The surface this binder covers is a patchwork of helix, strand and loop on a Peptidase_C39 like family protein from unclassified Lachnospiraceae. Tyrosines and other hydrophobic side chains lie there among positively charged arginines and lysines.

The target sequence, which may be one domain of the protein: MGKEIKYNLRGGLVTAPILYLKNVKKSEETSLELKSRRDVESVGKALCQHFDNHSNCTLIGVFNLLSFYRDAKGFSNIPADSQELYKAIREVGDRYGYNFEREKGVPVYNNRRFLKAVLKTFGYPNVKVSAEYVVPMRKALKLLDKGTPFLLSLAYGVYFNHTVTVYGYETYRDKKNGRNYTFLLINDEWASEPRYIPWINMDRFKLICVTRIKG

The starting design, a 92-residue minibinder: SDLKLSEDEIKKITDLTAKEAKKSLKKELGVDISTKKLKAAAKKFIDNFADDNDDDVKFLLQLINDPEALAVGVFFFKSDFEDKYGLPLSNN

A model of the two together, with the target as the first chain:
């Protein structure tokens, strides 16, 4: 680090919650305890760079979410072949505001219609999709406790105007000051390793949309 | 959808969105779009959004009394306006 910029604020790369709490919140590691954890397995691990690598975060978010529904929820019509799945998603995305030449991703206000249209393409026209805006943390954690991953559109730091797939969380308690710290566990579509978003330091404006399949 | 905005609600949301978008476009892009043009564009955006489903209508109703919801709604409209009218995409 060439200057006194906190590691995790600039890069959006929270790779370890304890390291974030040590370096950003100045917590003593021996005072930290893990209070709760959720990890919804089978969420896809595709990255933007595996395909267009050009403003395609929402396309990859849908790819990873649908991989979960294919593999864990019996949505067998969703293609197992990665290129076939991405191509179908991209073709729908082109109709919902994705524009490669203008470096424009699918706009957040199209997320619900876009995901519903992709599901229709695979023969699921009656599967319901919701988009909730300005979401309180408690609702997001309840979804994860029920094993429901979701897309999260963010205005936080390096994830400004970025859509990720959320598949878990970790909550730590600092026994010295009595505070709880929650981190969303995400696929940020840039790296294969787990990444985290520190929820407790965000206002609701930074968590602009939760998009999910209902049922 | 079964849920609909009243004409008064549409006008109020349109006026709030256009006013805040005007401030944001001037501050972030240095462009001073007329209030009349922004209101017309905002009404089209809101009408299209409101005809979709109940979740979108409920969100639009929040803009009236929730400043955080209004900020999100302004961001959505501003992004759509920038794209359609050939302005640089501010990405917030």
């Amino acid at each position: 680090m060439g200057k006194e910029i906190k590691y995790n604020l600039r890069g959006g790369l929270v790779t370890a919650p304890i390291l974030y709490l040590k370096n950003v919140k100045k917590s003593e590691e021996t005072s930290l305890e893990l209070k709760s954890r959720r990890d919804v397995e089978s969420v896809g691990k595709a990255l933007c760079q595996h395909f267009d690598n050009h403003s395609n975060c929402t396309l990859i978010g849908v790819f990873n979410l649908l991989s979960f529904y294919r593999d864990a929820k019996g949505f067998s019509n969703i293609p197992a072949d990665s290129q076939e799945l991405y191509k179908a998603i991209r073709e729908v995305g082109d109709r919902y505001g994705y524009n490669f030449e203008r470096e424009k991703g699918v706009p957040v206000y199209n997320n619900r219609r876009f995901l519903k249209a992709v599901l229709k393409t695979f023969g699921y026209p009656n599967v319901k999709v919701s988009a909730e805006y300005v979401v309180p943390m408690r609702k997001a954690l309840k979804l994860l406790d029920k094993g429901t991953p979701f897309l999260l559109s963010l205005a936080y730091g390096v994830y400004f105007n970025h859509t990720v797939t959320v598949y878990g969380y970790e909550t730590y308690r600092d026994k010295k000051n009595g505070r709880n710290y929650t981190f969303l566990l995400i696929n940020d579509e840039w790296a294969s390793e787990p990444r985290y978003i520190p929820w407790i330091n965000m206002d609701r404006f930074k968590l602009i949309c939760v998009t999910r399949i209902k049922g | 959808s079964d849920l609909k905005l009243s004409e008064d609600e549409i006008k109020k949301i349109t006026d709030l969105t256009a006013k805040e978008a005007k401030k944001s476009l001037k501050k972030e892009l240095g462009v001073d779009i007329s209030t009349k043009k922004l209101k017309a564009a905002a009404k089209k955006f809101i009408d299209n959004f409101a005809d979709d489903n109940d979740d979108d209508v409920k969100f639009l109703l929040q803009l009236i009394n929730d400043p955080e919801a209004l900020a999100v709604g302004v961001f959505f409209f501003k992004s759509d306006f920038e794209d359609k009218y050939g302005l640089p995409l501010s990405n917030n």

Nothing here is measured: the structures and the effects on binding are all computational predictions. Residues numbered above 100 belong to the target, and the rest to the binder.

At the outset, the binder's second helix sets Phe45 and Phe49 against Tyr109, its third brings Asp56 to Arg112 and Phe59 to Tyr133, and its fourth runs from Arg204 to Arg102. Each candidate is compared with the parent sequence, meaning the best design so far.

The first candidate is Q62R, at a third-helix glutamine with no lasting target contact. The predicted verdict: strongly destabilizing for binding. The model cannot place this variant reliably on the target, so there are no contacts to explain why.

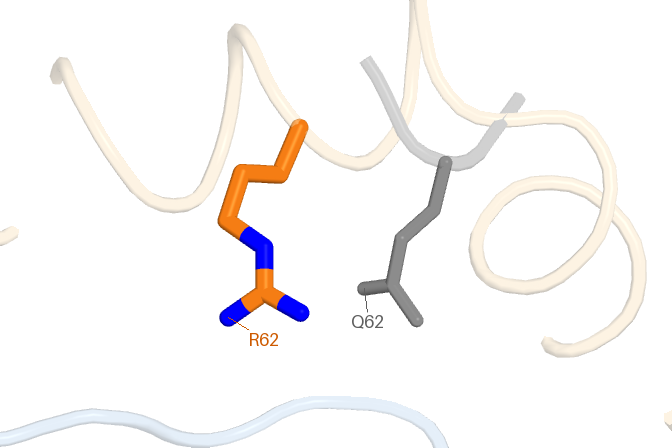
Q62R laid onto the parent's pose, with the old side chain gray and the new one orange; target residues, blue in these close-ups, are too distant to appear here. Throughout, dashed lines are the polar contacts of just the one model drawn; only those that persist from model to model count as bonds in the text.

Next come A71S, S79E and D80H in the fourth helix. Ala71 rests on Phe205, Ser79 has no regular partner, and Asp80 hydrogen-bonds to Tyr109. Basically, the trio pushes predicted binding upward, and becomes the parent sequence. Ser71 lets go of Phe205, Glu79 reaches Pro107, and His80 lies against Tyr109 without the hydrogen bond. Glutamate may suit the positive surroundings, but no single substitution can be credited.

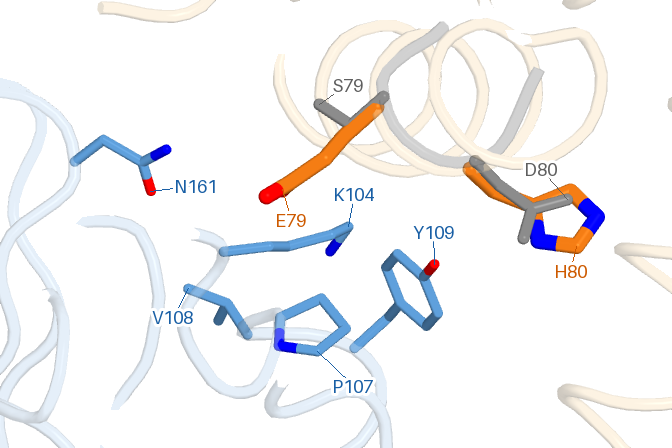
S79E and D80H with Lys104, Pro107, Val108, Tyr109 and Asn161.

F59L and E79R replace the residues touching Tyr133 and Pro107, respectively. With both, the binder may well bind far less avidly, according to the prediction. No dependable complex emerges. Losing an aromatic ring and bringing positive charge near Lys104 are both plausible causes.

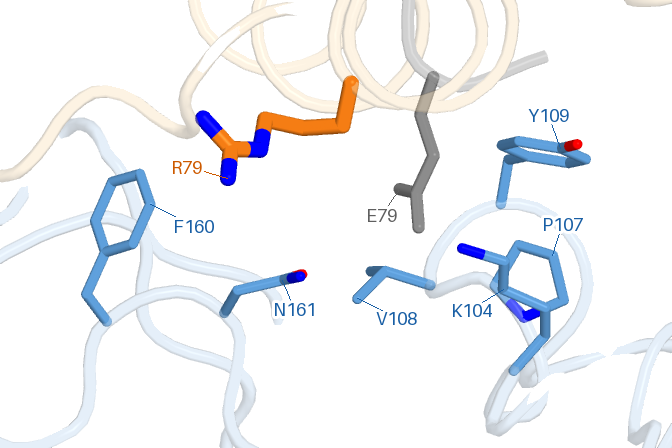
E79R with Lys104, Pro107, Val108, Tyr109, Phe160 and Asn161.

Q62R is now tried on the current parent, where Gln62 still lacks a partner. This variant's predicted affinity increases, and the substitution is kept. Arg62 hydrogen-bonds to the backbone of Tyr133, while Asp83 gains a salt bridge to Lys104 and Asn91 eases off Phe160. Arginine's reach probably helps, but apparently only in the right background: the same substitution fared badly before A71S, S79E and D80H.

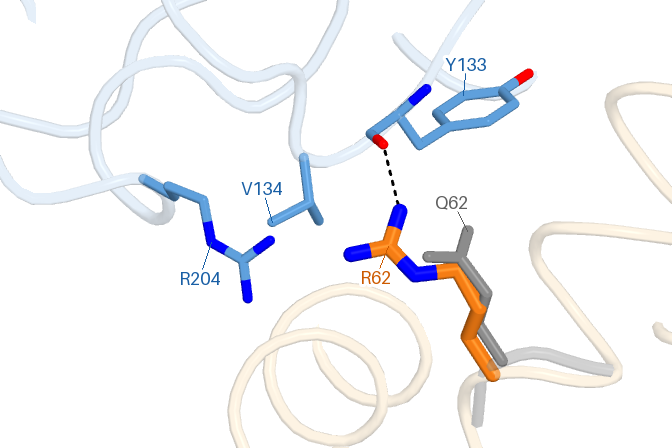
Q62R with Tyr133, Val134 and Arg204.

R62Q and E79K alter that backbone-bonding arginine and the glutamate on Pro107. Together they make predicted binding much weaker. Gln62 holds nothing, Lys79 only grazes Tyr109, and the Phe75 contact with Asn161 and Leu87's backbone bond to Arg102 disappear. The reversal likely forfeits arginine's benefit, and nearby Lys104 may repel the new lysine.

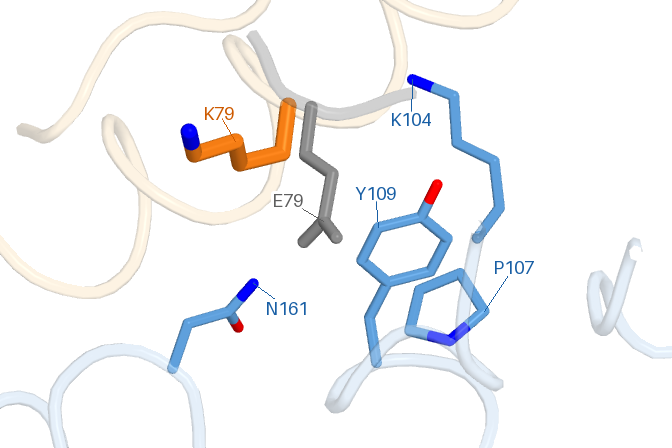
E79K with Lys104, Pro107, Tyr109 and Asn161.

D83V changes a fourth-helix aspartate that forms salt bridges with Arg102 and Lys104, plus a backbone hydrogen bond to Arg102. The variant is a weaker predicted binder than the parent sequence. Val83 just brushes Arg102, and Leu87 and Leu89 lose their holds on Arg102 and Lys104. Glu82 picks up Lys104, but that seems a poor replacement for a carboxylate serving both positive residues.

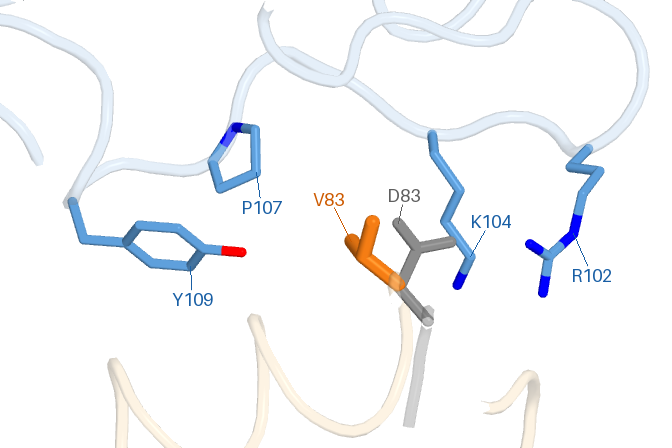
D83V with Arg102, Lys104, Pro107 and Tyr109.

N91W sits in the binder's tail, where Asn91 skims Phe160. The computed verdict is destabilizing for binding. Tryptophan gets no better purchase on Phe160, while the Asp83–Lys104 and Leu87–Arg102 links vanish. The bulky ring may unsettle the tail without finding anywhere to bury itself.

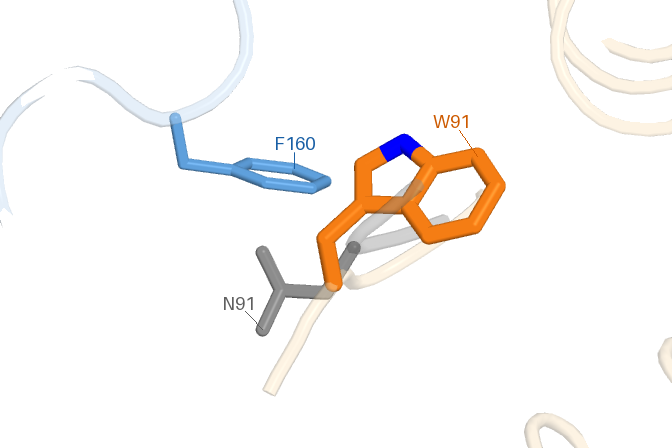
N91W beside Phe160.

The next candidate combines F75E, F76L and N92F. In the fourth helix, Phe75 meets Phe160, Asn161 and Ile208, and Phe76 nestles among Val108, Tyr109 and Tyr133; the terminal Asn92 brushes Phe160. Basically, the combination pushes modelled binding sharply downward. Glu75 loses its contacts, Leu76 keeps its neighbours and adds Leu207, and Phe92 remains peripheral. Asp83 trades its Arg102 salt bridge for a bond to Tyr109. Putting a charge on a largely hydrophobic patch is the likeliest culprit, though it is not tested alone.

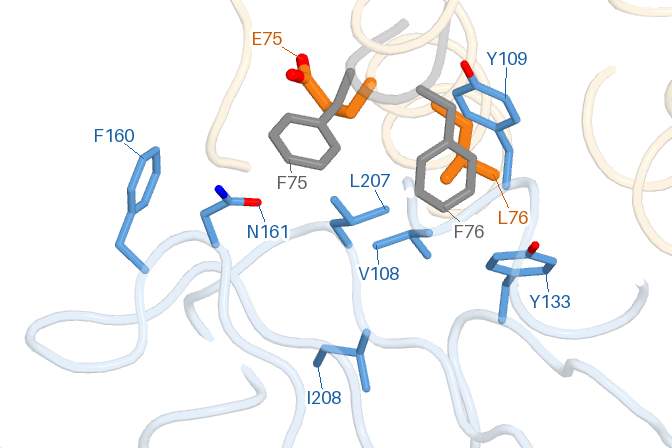
F76L and F75E with Val108, Tyr109, Tyr133, Phe160, Asn161, Leu207 and Ile208.

V72T and D83N are close matches in shape for a valine touching Val134, Phe205 and Ile208 and the aspartate pairing with Arg102 and Lys104. With these, the binder is expected to bind less avidly. Thr72 retains only Val134, and Asn83 makes glancing contacts without salt bridges. Alongside D83V, this suggests that charge matters at 83, although threonine's polarity may also cost something.

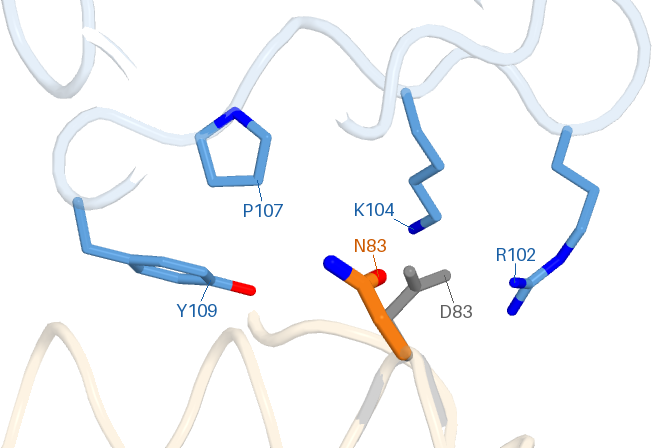
D83N with Arg102, Lys104, Pro107 and Tyr109.

F76A, N91H and N92F change the ring among Val108, Tyr109 and Tyr133, and both tail asparagines near Phe160. The variant's computed affinity decreases steeply. Ala76 scarcely reaches Val108 and Tyr109, neither new tail residue gains a grip, and Asp83 loses its salt bridge to Arg102. Alanine probably leaves a hollow in the middle of the interface.

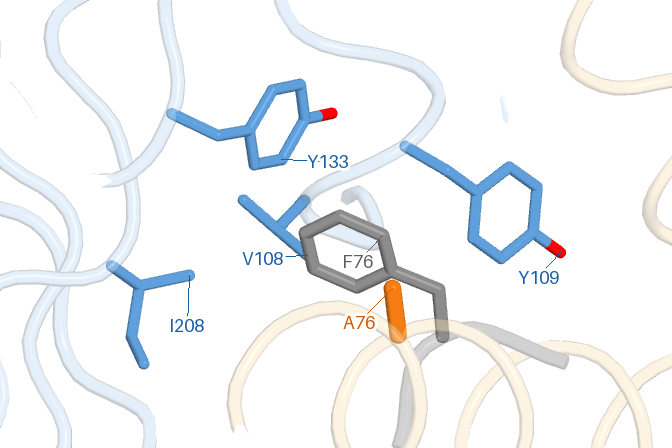
F76A with Val108, Tyr109, Tyr133 and Ile208.

R62I, H80F and N91M put hydrophobic side chains where the parent bonds to Tyr133, leans on Tyr109 and skims Phe160. They make modelled binding far weaker. Phe80 stays on Tyr109 and Met91 settles against Phe160, but Ile62 makes no lasting contact and Asp83 leaves Lys104. Isoleucine's side chain cannot donate a hydrogen bond, and the added hydrophobic contact seems not to compensate.

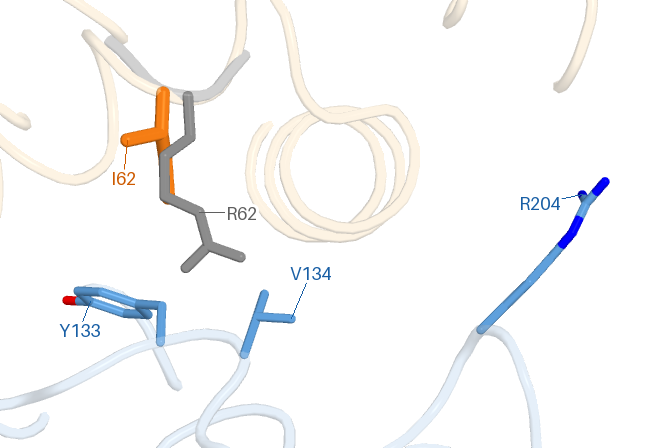
R62I with Tyr133, Val134 and Arg204.

D51E, V72P and E82S follow. Asp51 and Glu82 lie at the fringes of Arg113 and Arg102, while Val72 sits against Val134, Phe205 and Ile208. This variant is predicted to be a much weaker binder than the parent sequence, and no trustworthy binding arrangement appears. Proline lacks the backbone hydrogen that helices rely on, so it may distort the fourth helix.

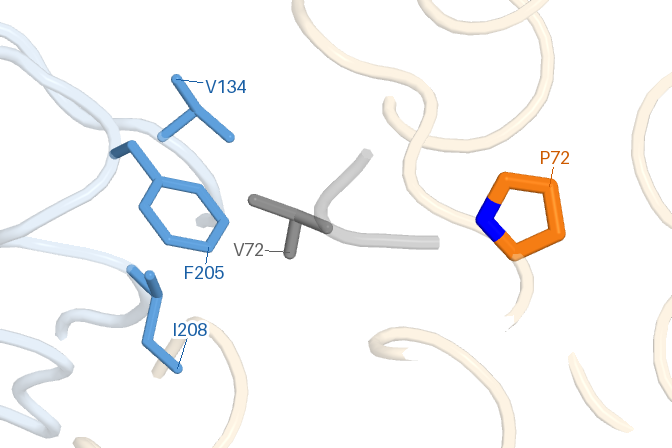
V72P laid onto the parent's pose, with Val134, Phe205 and Ile208.

V72W and E79W enlarge that same valine and the glutamate on Pro107. The modelled verdict is heavily destabilizing. Trp72 keeps valine's partners and Trp79 spreads over Pro107, Val108 and Tyr109, yet the Phe75–Asn161 and Leu87–Arg102 contacts go. The large rings may prop the helix away from its seat, so touching more residues need not mean fitting better.

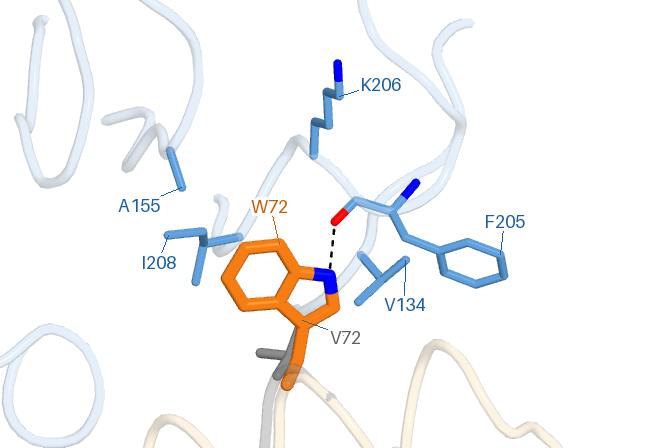
V72W with Val134, Ala155, Phe205, Lys206 and Ile208.

F59H and F76M replace phenylalanines that both touch Tyr133, with Phe76 also meeting Val108 and Tyr109. Basically, the pair sends predicted binding a long way down. The binder's placement becomes uncertain. Polar histidine and flexible methionine may be poor stand-ins for hydrophobic rings against tyrosine.

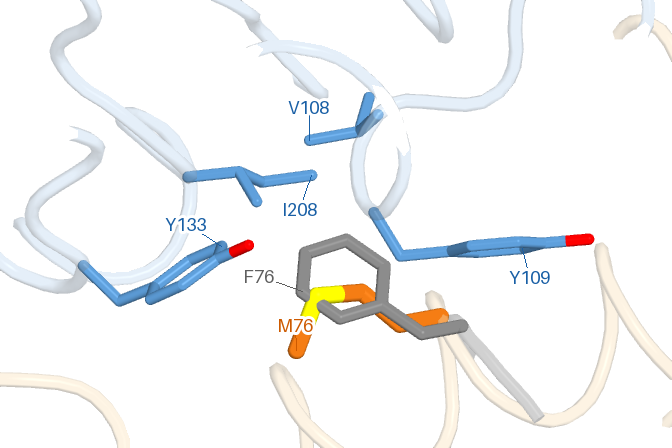
F76M with Val108, Tyr109, Tyr133 and Ile208.

Then come F45L, D66Q and A69R. Phe45 lies on Tyr109, Asp66 is an unengaged loop residue, and Ala69 grazes Val134. With these, the model suggests, the binder may well bind much less avidly. Lacking a credible complex, we can only guess that Tyr109 misses the ring or that Arg69 clashes in charge with Arg204.

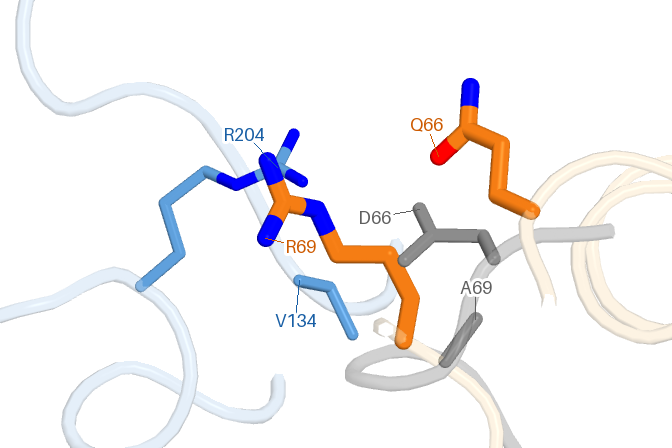
A69R and D66Q laid onto the parent's pose, with Val134 and Arg204.

N53D, F59E and F76L change a loop asparagine against Arg112 and, again, the phenylalanines on Tyr133. Predicted affinity falls greatly, and the model finds no convincing fit. Aspartate could in principle suit Arg112, so suspicion falls on the lost rings, especially with a charge replacing Phe59.

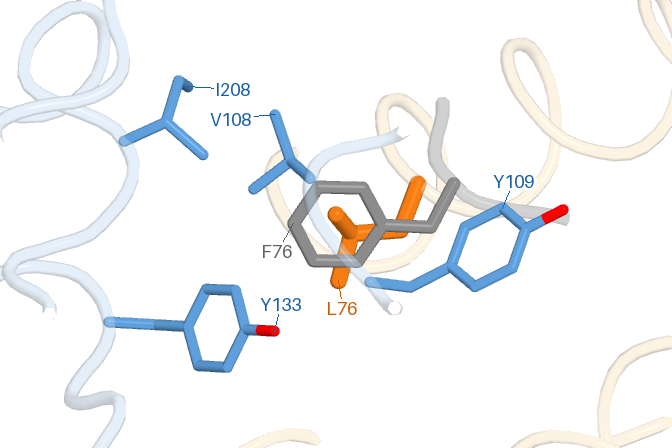
F76L with Val108, Tyr109, Tyr133 and Ile208.

T35S and Y85N lie in the second and fourth helices, where neither original residue has a lasting target contact. They make predicted binding stronger and are carried forward. Neither new residue engages the target either, but His80 now hydrogen-bonds to Tyr109, and Asn91's backbone to Asn161. Any effect is presumably indirect; the contacts do not show how it arises.

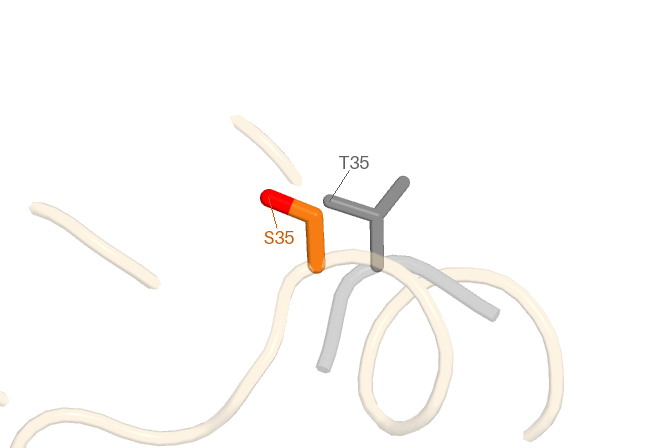
T35S, with no target residue near enough to draw.

That candidate is the best overall, carrying T35S, Q62R, A71S, S79E, D80H and Y85N. Its modelled interface is confident, and it is predicted to bind far better than the starting design.

The final sequence: SDLKLSEDEIKKITDLTAKEAKKSLKKELGVDISSKKLKAAAKKFIDNFADDNDDDVKFLLRLINDPEALSVGVFFFKEHFEDKNGLPLSNN

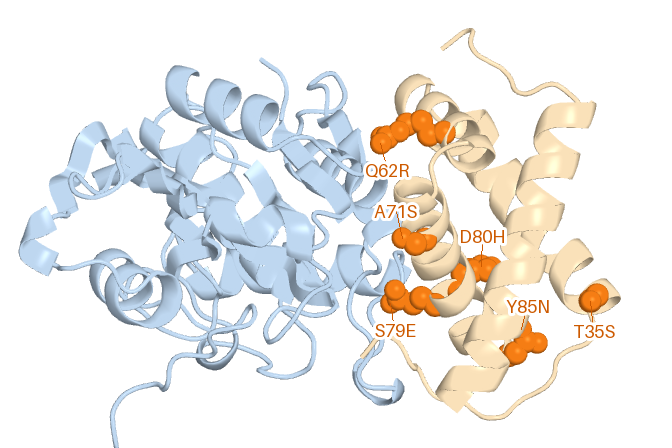
The final complex, with the target pale blue, the binder pale orange and the side chains that differ from the start as orange spheres.

What the predictions favor against this target is an aromatic centre with polar anchors around it. Phenylalanines at binder positions 45, 49, 59 and 76 cover Tyr109 and Tyr133, and Phe75 covers Phe160 and Ile208. Every candidate replacing one of these fares much worse, though always with other substitutions present, and Phe49 is untested. A compact, hydrophobic valine at 72 suits Val134, and His80 offers Tyr109 both a ring and a hydrogen bond.

Around that centre, the predictions favor acidic side chains facing the target's positive ones: Asp83 for Arg102 and Lys104, and, in the final model, Asp52 and Asp56 by Arg112. Glutamate is the preferred residue at 79. Arginine at 62 helps by reaching the Tyr133 backbone, but only in the improved background.

They argue against removing the charge at 83 or putting tryptophan at 91. With less certainty, because the substitutions come in groups, they also disfavor positive charge at 79, proline at 72, tryptophan at either site, and shrinking or charging the central phenylalanines.